Mutations in a minibinder against a CdiA tRNase domain protein

The target is a CdiA C-terminal tRNase domain-containing protein from Micromonosporaceae.

Target sequence: MADADGTTIVPDSATPDAHPSPALEALSALVAAGLRADPERVYDLGFDPATGRFRPTEAQTAVRVERLRGVRLHRAPPWSAADWVDQAGHTYDAVGNFPAKYFDQQWGQFRYQITRHARIKAEFVPVDVSQFSPEQIAEVRRFIADTLGPSVFLVGH

Starting binder sequence: SSEDEELFFYLLIREGGFTPEEFLEEIEKLTKEQFIEFMEYVEENPNKGLEEYAKYFIKLIKSAQ

The two are predicted to dock like this:
Amino acid sequence: MADADGTTIVPDSATPDAHPSPALEALSALVAAGLRADPERVYDLGFDPATGRFRPTEAQTAVRVERLRGVRLHRAPPWSAADWVDQAGHTYDAVGNFPAKYFDQQWGQFRYQITRHARIKAEFVPVDVSQFSPEQIAEVRRFIADTLGPSVFLVGH
Amino acid sequence: SSEDEELFFYLLIREGGFTPEEFLEEIEKLTKEQFIEFMEYVEENPNKGLEEYAKYFIKLIKSAQ
Repeated sequence: MADADGTTIVPDSATPDAHPSPALEALSALVAAGLRADPERVYDLGFDPATGRFRPTEAQTAVRVERLRGVRLHRAPPWSAADWVDQAGHTYDAVGNFPAKYFDQQWGQFRYQITRHARIKAEFVPVDVSQFSPEQIAEVRRFIADTLGPSVFLVGH
Repeated sequence: SSEDEELFFYLLIREGGFTPEEFLEEIEKLTKEQFIEFMEYVEENPNKGLEEYAKYFIKLIKSAQ
């Protein structure tokens, strides 16, 4: 065998199978995608003023909404019930972006929150399904199609 | 790509010497100034790789301690 690098071994222990949180995966995805525009705005989309913590999963969902809908989001004012507002003044209140292993346990409450957000919290409800299995995504699609309208839409699929 | 995301995660954990739980705490404590500085570094250095980005990020969060 004439391979120039046939002696190189990549250690298996290098894998982060310590199971990174959704927050760390979201941060890594933002960096790997080469997020270029307005990092202050992106930070604010993920910053939770109630806890004083940065939530990369929320920022990631917001960027997914921006990409899908061709809008630019900002954190909504403190008096707004919505999370985000776009340049045209439309409001958004996102749900989802949680681990698949909790889907069955949370499904009833999840449906309730999607519906509540769509009716009284915001004009649009992005549902981030990025961590769900294909079967779980199908459940969410079916629920939206059967019960809700175009103001509720999926991201991260 | 998801391969790049996993590699970047690995490099961060290795470079920082954190447990995953410790690193989660550090991520959630990121300040706006730290986040902006890091993202501007990445944008201004597109020819550098994930290892250099990970080293810079760890230096940045550890210098605030």

All structures and binding outcomes described here are computed, not measured.

1. The first mutant changes binder E to V at position 28 and L to F at position 30. E28 forms salt bridges with target R53 and R55, while L30, in a loop, rests against target F54. In this variant, the predicted bond with the target is far weaker than in the starting binder, which remains the working design. No reliable pose emerges; lost charge pairing or a crowded loop could be responsible.

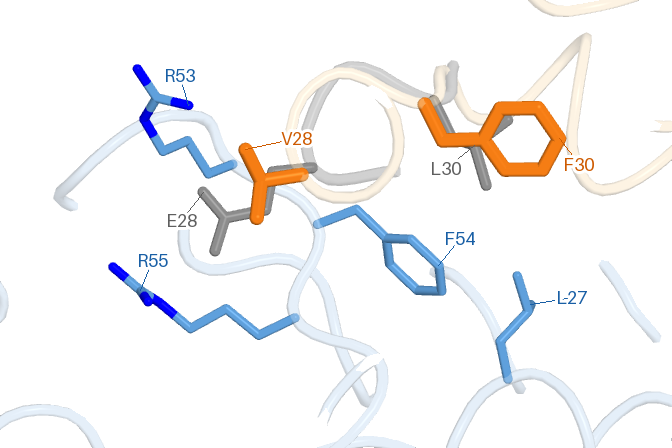
E to V at position 28 and L to F at position 30 near target R53, F54 and R55, with old side chains gray, new ones orange and target residues blue. Here and below, any dashes link polar atoms that lie close in one sampled model; the text counts only contacts that most of the models share.

2. In the binder's third helix, F changes to L at position 35 and V to K at position 42. F35 lies against target P39, V42, Y43 and F54, and binder V42 meets target V31. Carrying both, the binder is expected to attach much less firmly. The pose shifts, the leucine keeps only target Y43, and the lysine grazes target L35. A smaller side chain and a new charge probably suit this nonpolar surface poorly.

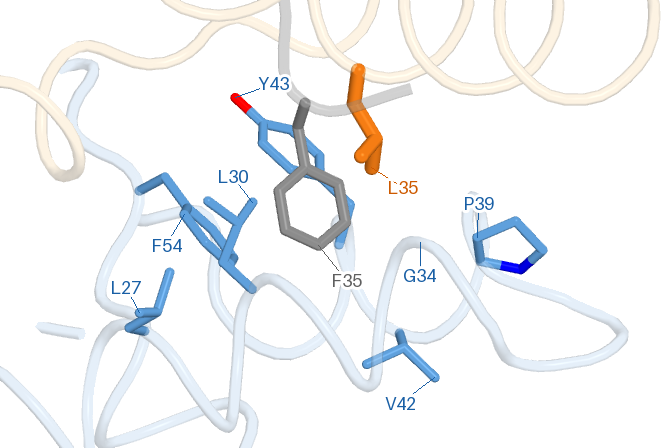
F to L at position 35, with target P39, V42, Y43 and F54.

3. This mutant combines L to F at position 30 with K to I at position 32. Binder L30 contacts target F54, and K32 pairs with target E40 and D44. Applied to the working design, the pair is predicted to strongly disfavor binding. The binder cannot be placed with confidence, but isoleucine cannot form salt bridges, which may contribute.

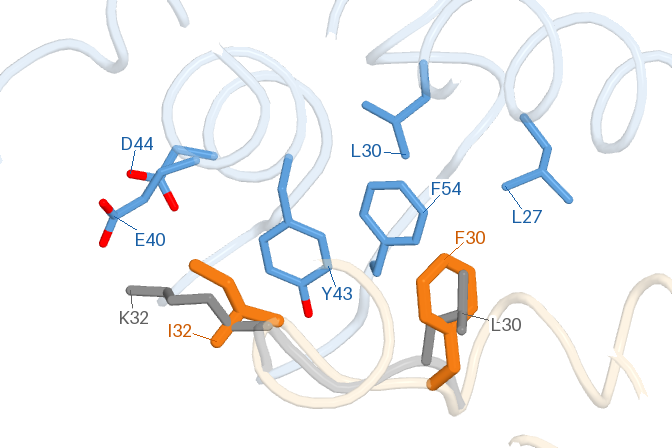
K to I at position 32 and L to F at position 30, with target E40, Y43, D44 and F54.

4. The mutations are F to W at position 8, which skims target S28, and F to N at position 35, which sits against target Y43 and F54. The modelled bond is far weaker than in the working design. The pose is uncertain; small, polar asparagine is plausibly a poor substitute for a ring among nonpolar neighbors.

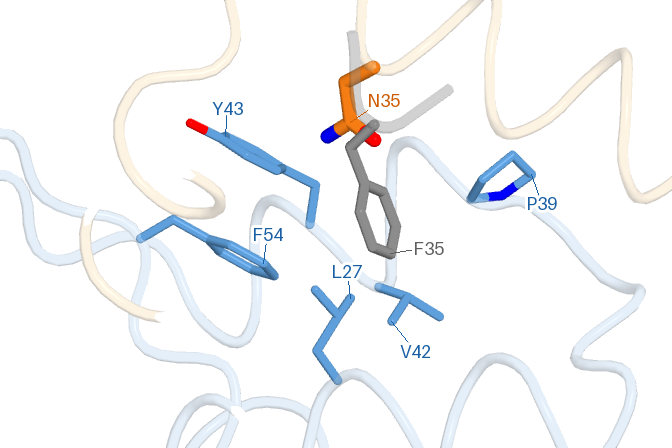
F to N at position 35, overlaid on the earlier pose, with target P39, Y43 and F54.

5. Here K changes to T at position 32, the partner of target E40 and D44, and F to L at position 35, beside target Y43 and F54. With these mutations, the binder is predicted to attach much less firmly. No dependable pose results, and either lost charge or reduced packing could account for the decline.

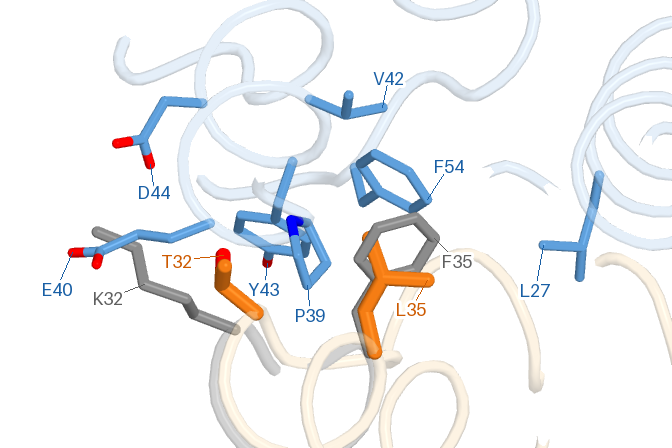
F to L at position 35 and K to T at position 32, overlaid on the earlier pose, with target E40, Y43, D44 and F54.

6. This mutant has T to M at position 31, which brushes target Y43, and V to Q at position 42, which contacts target V31. Together they strongly disfavor computed binding. The new contacts are unresolved, though polar glutamine may be a poor partner for the target's valine.

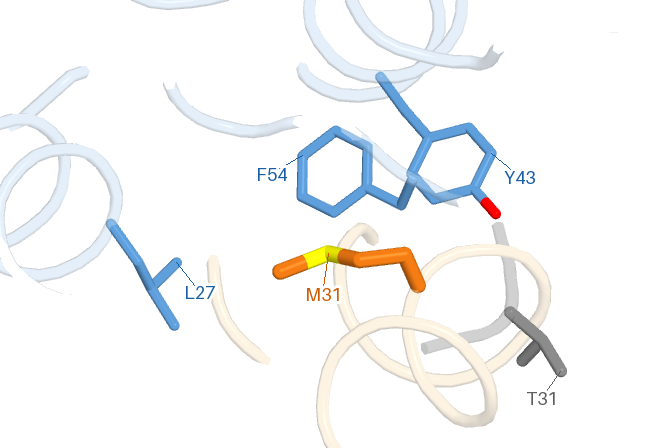
T to M at position 31, overlaid on the earlier pose, with target Y43 and F54.

7. The mutations are F to W at position 9, which lies on target P20 and L24, and K to E at position 32, which pairs with target E40 and D44. In this variant, the predicted bond is far weaker. W9 preserves the old packing, whereas E32 retains only target Y43. Placing an acid beside the target's acidic residues is the likelier cause.

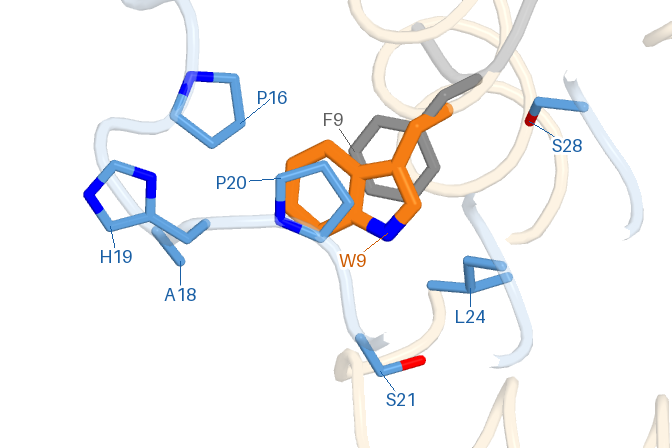
F to W at position 9, with target P20 and L24.

8. Next come L to M at position 30, against target F54, and K to R at position 62, which has no stable target contact. Carrying these, the binder is expected to attach about as firmly, and the working design is unchanged. The pose shifts, and M30 loses the F54 packing but keeps its backbone hydrogen bond to target Y43, suggesting that this packing is dispensable.

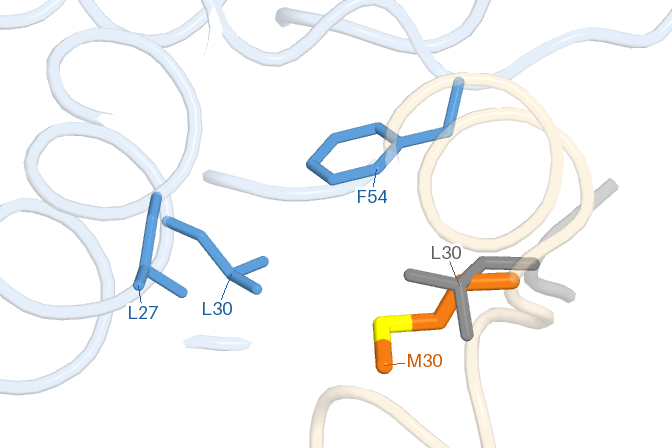
L to M at binder position 30, with target L27, L30 and F54.

9. This mutant has E to Q at position 28 and F to Y at position 35. E28 pairs with target R53 and R55, and F35 contacts target P39, V42, Y43 and F54. The combination favors predicted binding and becomes the working design. In a shifted pose, Q28 hydrogen-bonds to R53 and keeps the backbone bond with F54. Y35 retains the ring's contacts, adds target L30, and hydrogen-bonds to the backbone of target L30 and G34. Its hydroxyl plausibly anchors the ring, although neither mutation is tested alone.

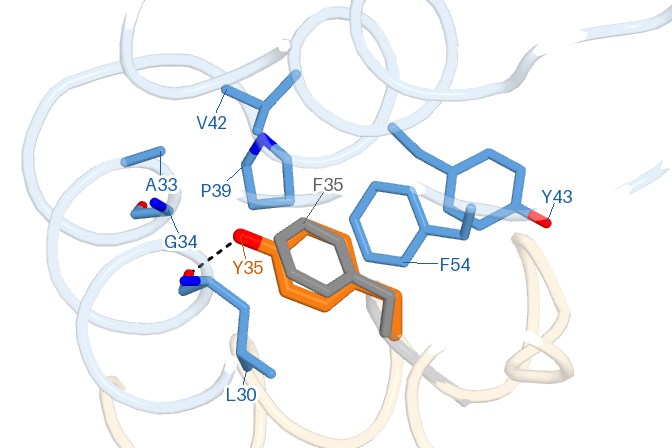
F to Y at position 35, with target L30, G34, P39, Y43 and F54.

10. The mutations are F to R at position 23, which rests on target L27, and Y to M at position 35, which bonds to the backbone of target L30 and G34. The modelled bond with the target is far weaker than in the working design. No trustworthy pose is available; charge beside a leucine and loss of the tyrosine are both plausible costs.

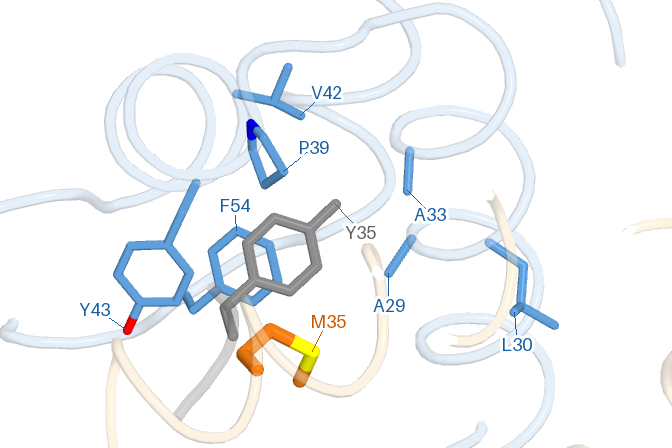
Y to M at position 35, with target L30, P39, Y43 and F54.

11. Here L changes to W at position 24, against target P22 and A23, and L to S at position 30, against target F54. So altered, the binder is predicted to attach much less firmly. W24 reaches target A23, P56 and T57, while S30 keeps only its backbone bond to target Y43. Binder Y35 loses its contacts with target G34 and V42, so the mutations may unsettle the tyrosine.

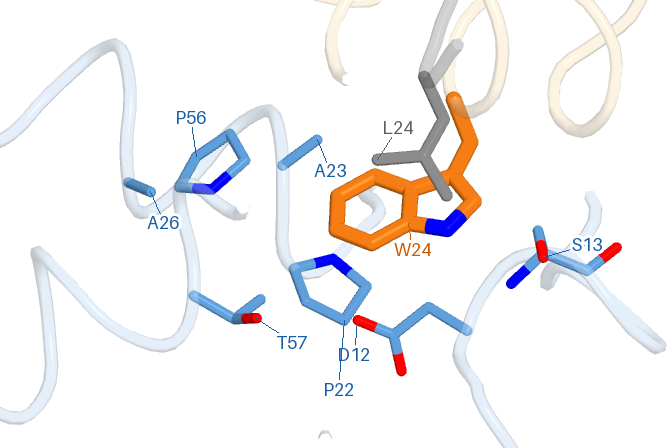
L to W at position 24, with target P22, A23, P56 and T57.

12. This mutant pairs E to R at position 21, which lacks a persistent contact, with Q to R at position 28, which hydrogen-bonds to target R53. Applied to the working design, they strongly disfavor predicted binding. R21 gains hydrogen bonds to the backbone of target S13 and A14, but R28 lies close to target R53 and R55. Repulsion between like charges probably outweighs the gain.

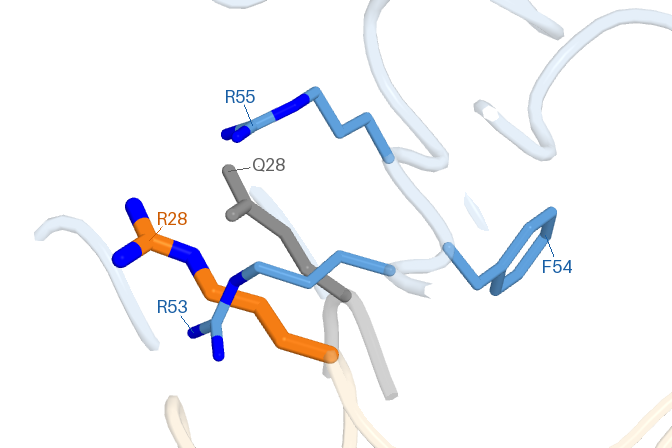
Q to R at position 28, with target R53, F54 and R55.

13. In the second helix, E changes to I at position 25 and I to L at position 27. E25 forms a salt bridge with target R53, and I27 fits against target A26, L27 and P56. In this variant, the computed bond is far weaker. The salt bridge disappears, the new leucine makes only glancing contacts, and binder Y35 loses target G34, V42 and F54. Both charge and side-chain shape may matter here.

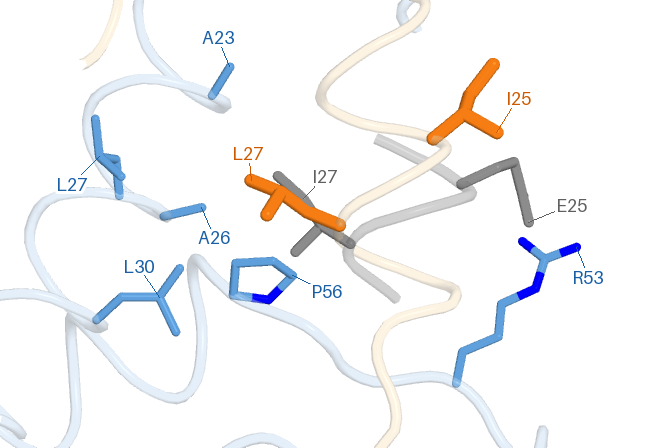
I to L at position 27 and E to I at position 25, with target A26, L27, R53 and P56.

14. The mutations are P to A at position 20, which grazes target A23, and E to K at position 43, which has no stable contact in the working design. Carrying both, the binder is expected to attach far more firmly, and this mutant becomes the working design. A20 only brushes target H19 and A23, while K43 hydrogen-bonds to the backbone of target G34 and lies along target L35 and P39. Binder L30 and F38 also gain packing against target L30. Lysine's long chain and hydrogen-bond donor probably suit this site, though the alanine may contribute.

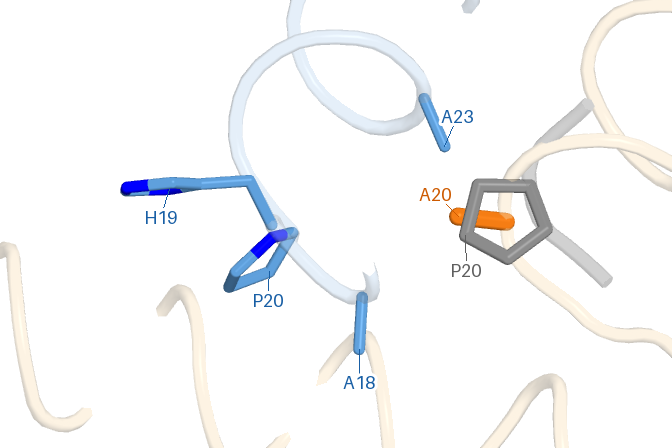
P to A at binder position 20, with target H19, P20 and A23.

15. This mutant has I to W at position 27, which contacts target A26, L27, L30 and P56, and L to W at position 30, which contacts target L30 and F54. The pair strongly disfavors modelled binding. W27 keeps most contacts, but the pose shifts, W30 loses its packing, and binder F9 leaves target A23 and L24. The bulky rings may displace the binder.

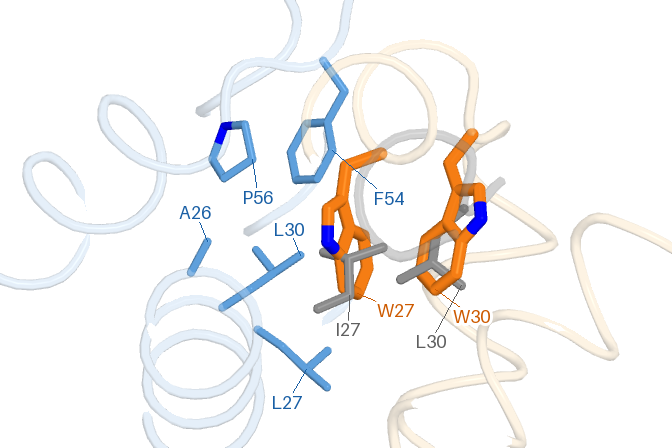
I to W at position 27 and L to W at position 30, with target L27, L30, F54 and P56.

16. Next are K to S at position 29, which skims target R53, and M to I at position 39, which spans target V31, G34, L35 and P39. The predicted bond is about as strong as in the working design, which is retained. S29 still skims R53, and I39 keeps G34 and P39, so methionine's full reach appears unnecessary.

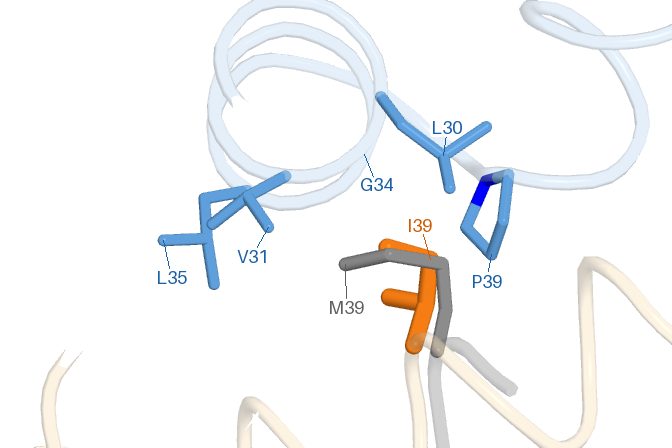
M to I at position 39, with target V31, G34, L35 and P39.

17. Here F changes to L at position 8, which has no lasting contact, and T to S at position 31, which brushes target Y43. The binder is expected to attach with roughly equal firmness, and neither mutation is kept. Contacts are unchanged, consistent with both positions being peripheral.

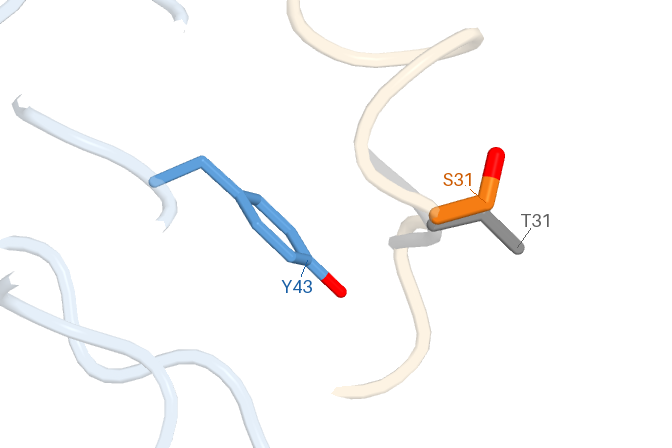
T to S at position 31, with target Y43.

18. The mutations are Y to S at position 10 and K to V at position 32. Y10 hydrogen-bonds to the backbone of target H19 and P20, and K32 pairs with target E40 and D44. Applied to the working design, they are predicted to strongly disfavor binding. No reliable pose is found; losing the salt bridges, the tyrosine's reach or both could explain this.

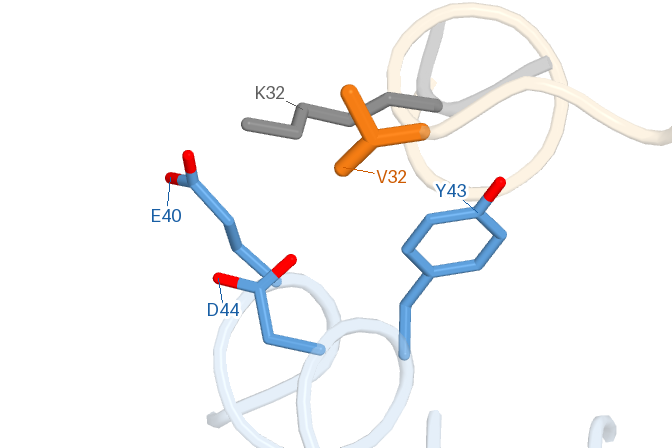
K to V at position 32, with target E40, Y43 and D44.

19. This mutant has E to D at position 6, which lightly touches target P20, S21 and L24, and E to A at position 21, which has no stable contact. The computed bond is about as strong as in the working design, which stays in place. D6 packs against target P20 and hydrogen-bonds to target S21, but these contacts bring no evident benefit.

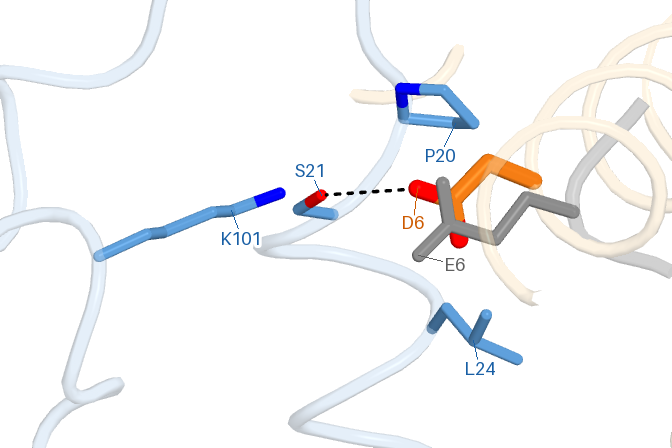
E to D at position 6, with target P20, S21 and L24.

The best design overall is mutant 14, with far stronger predicted binding than the starting binder. It carries P to A at position 20, E to Q at position 28, F to Y at position 35 and E to K at position 43.

Final binder sequence: SSEDEELFFYLLIREGGFTAEEFLEEIQKLTKEQYIEFMEYVKENPNKGLEEYAKYFIKLIKSAQ

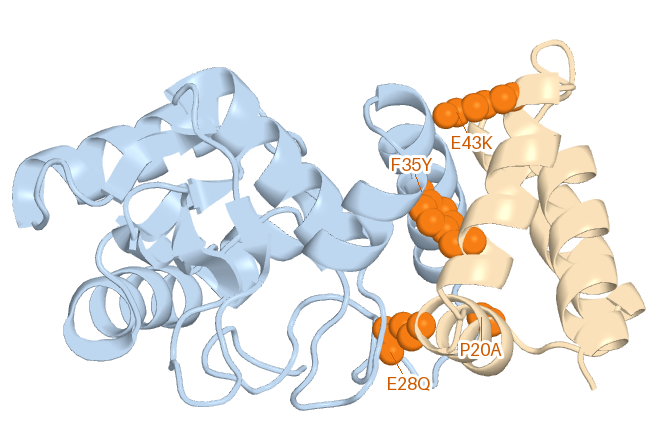
The final complex, with the target pale blue, the binder pale orange and side chains that differ from the start as orange spheres.

Because every mutant is a pair, preferences at single positions are inferences. The predictions favor tyrosine at binder position 35, packed among target L30, P39, V42, Y43 and F54 and hydrogen-bonded to the target backbone. Around it they favor lysine at 32 facing target E40 and D44, lysine at 43 reaching target G34, and glutamate at 25 with glutamine at 28 beside target R53. Binder F9, F23, I27, L30 and V42 supply nonpolar packing, and Y10 adds hydrogen bonds to the target backbone. Methionine at 30, isoleucine at 39 and modest changes at the periphery appear tolerated.

The predictions disfavor mutants that remove the ring at 35 or the positive charge at 32, put arginine at 28, crowd 27 and 30 with aromatic rings, or place polar side chains at 23 or 42.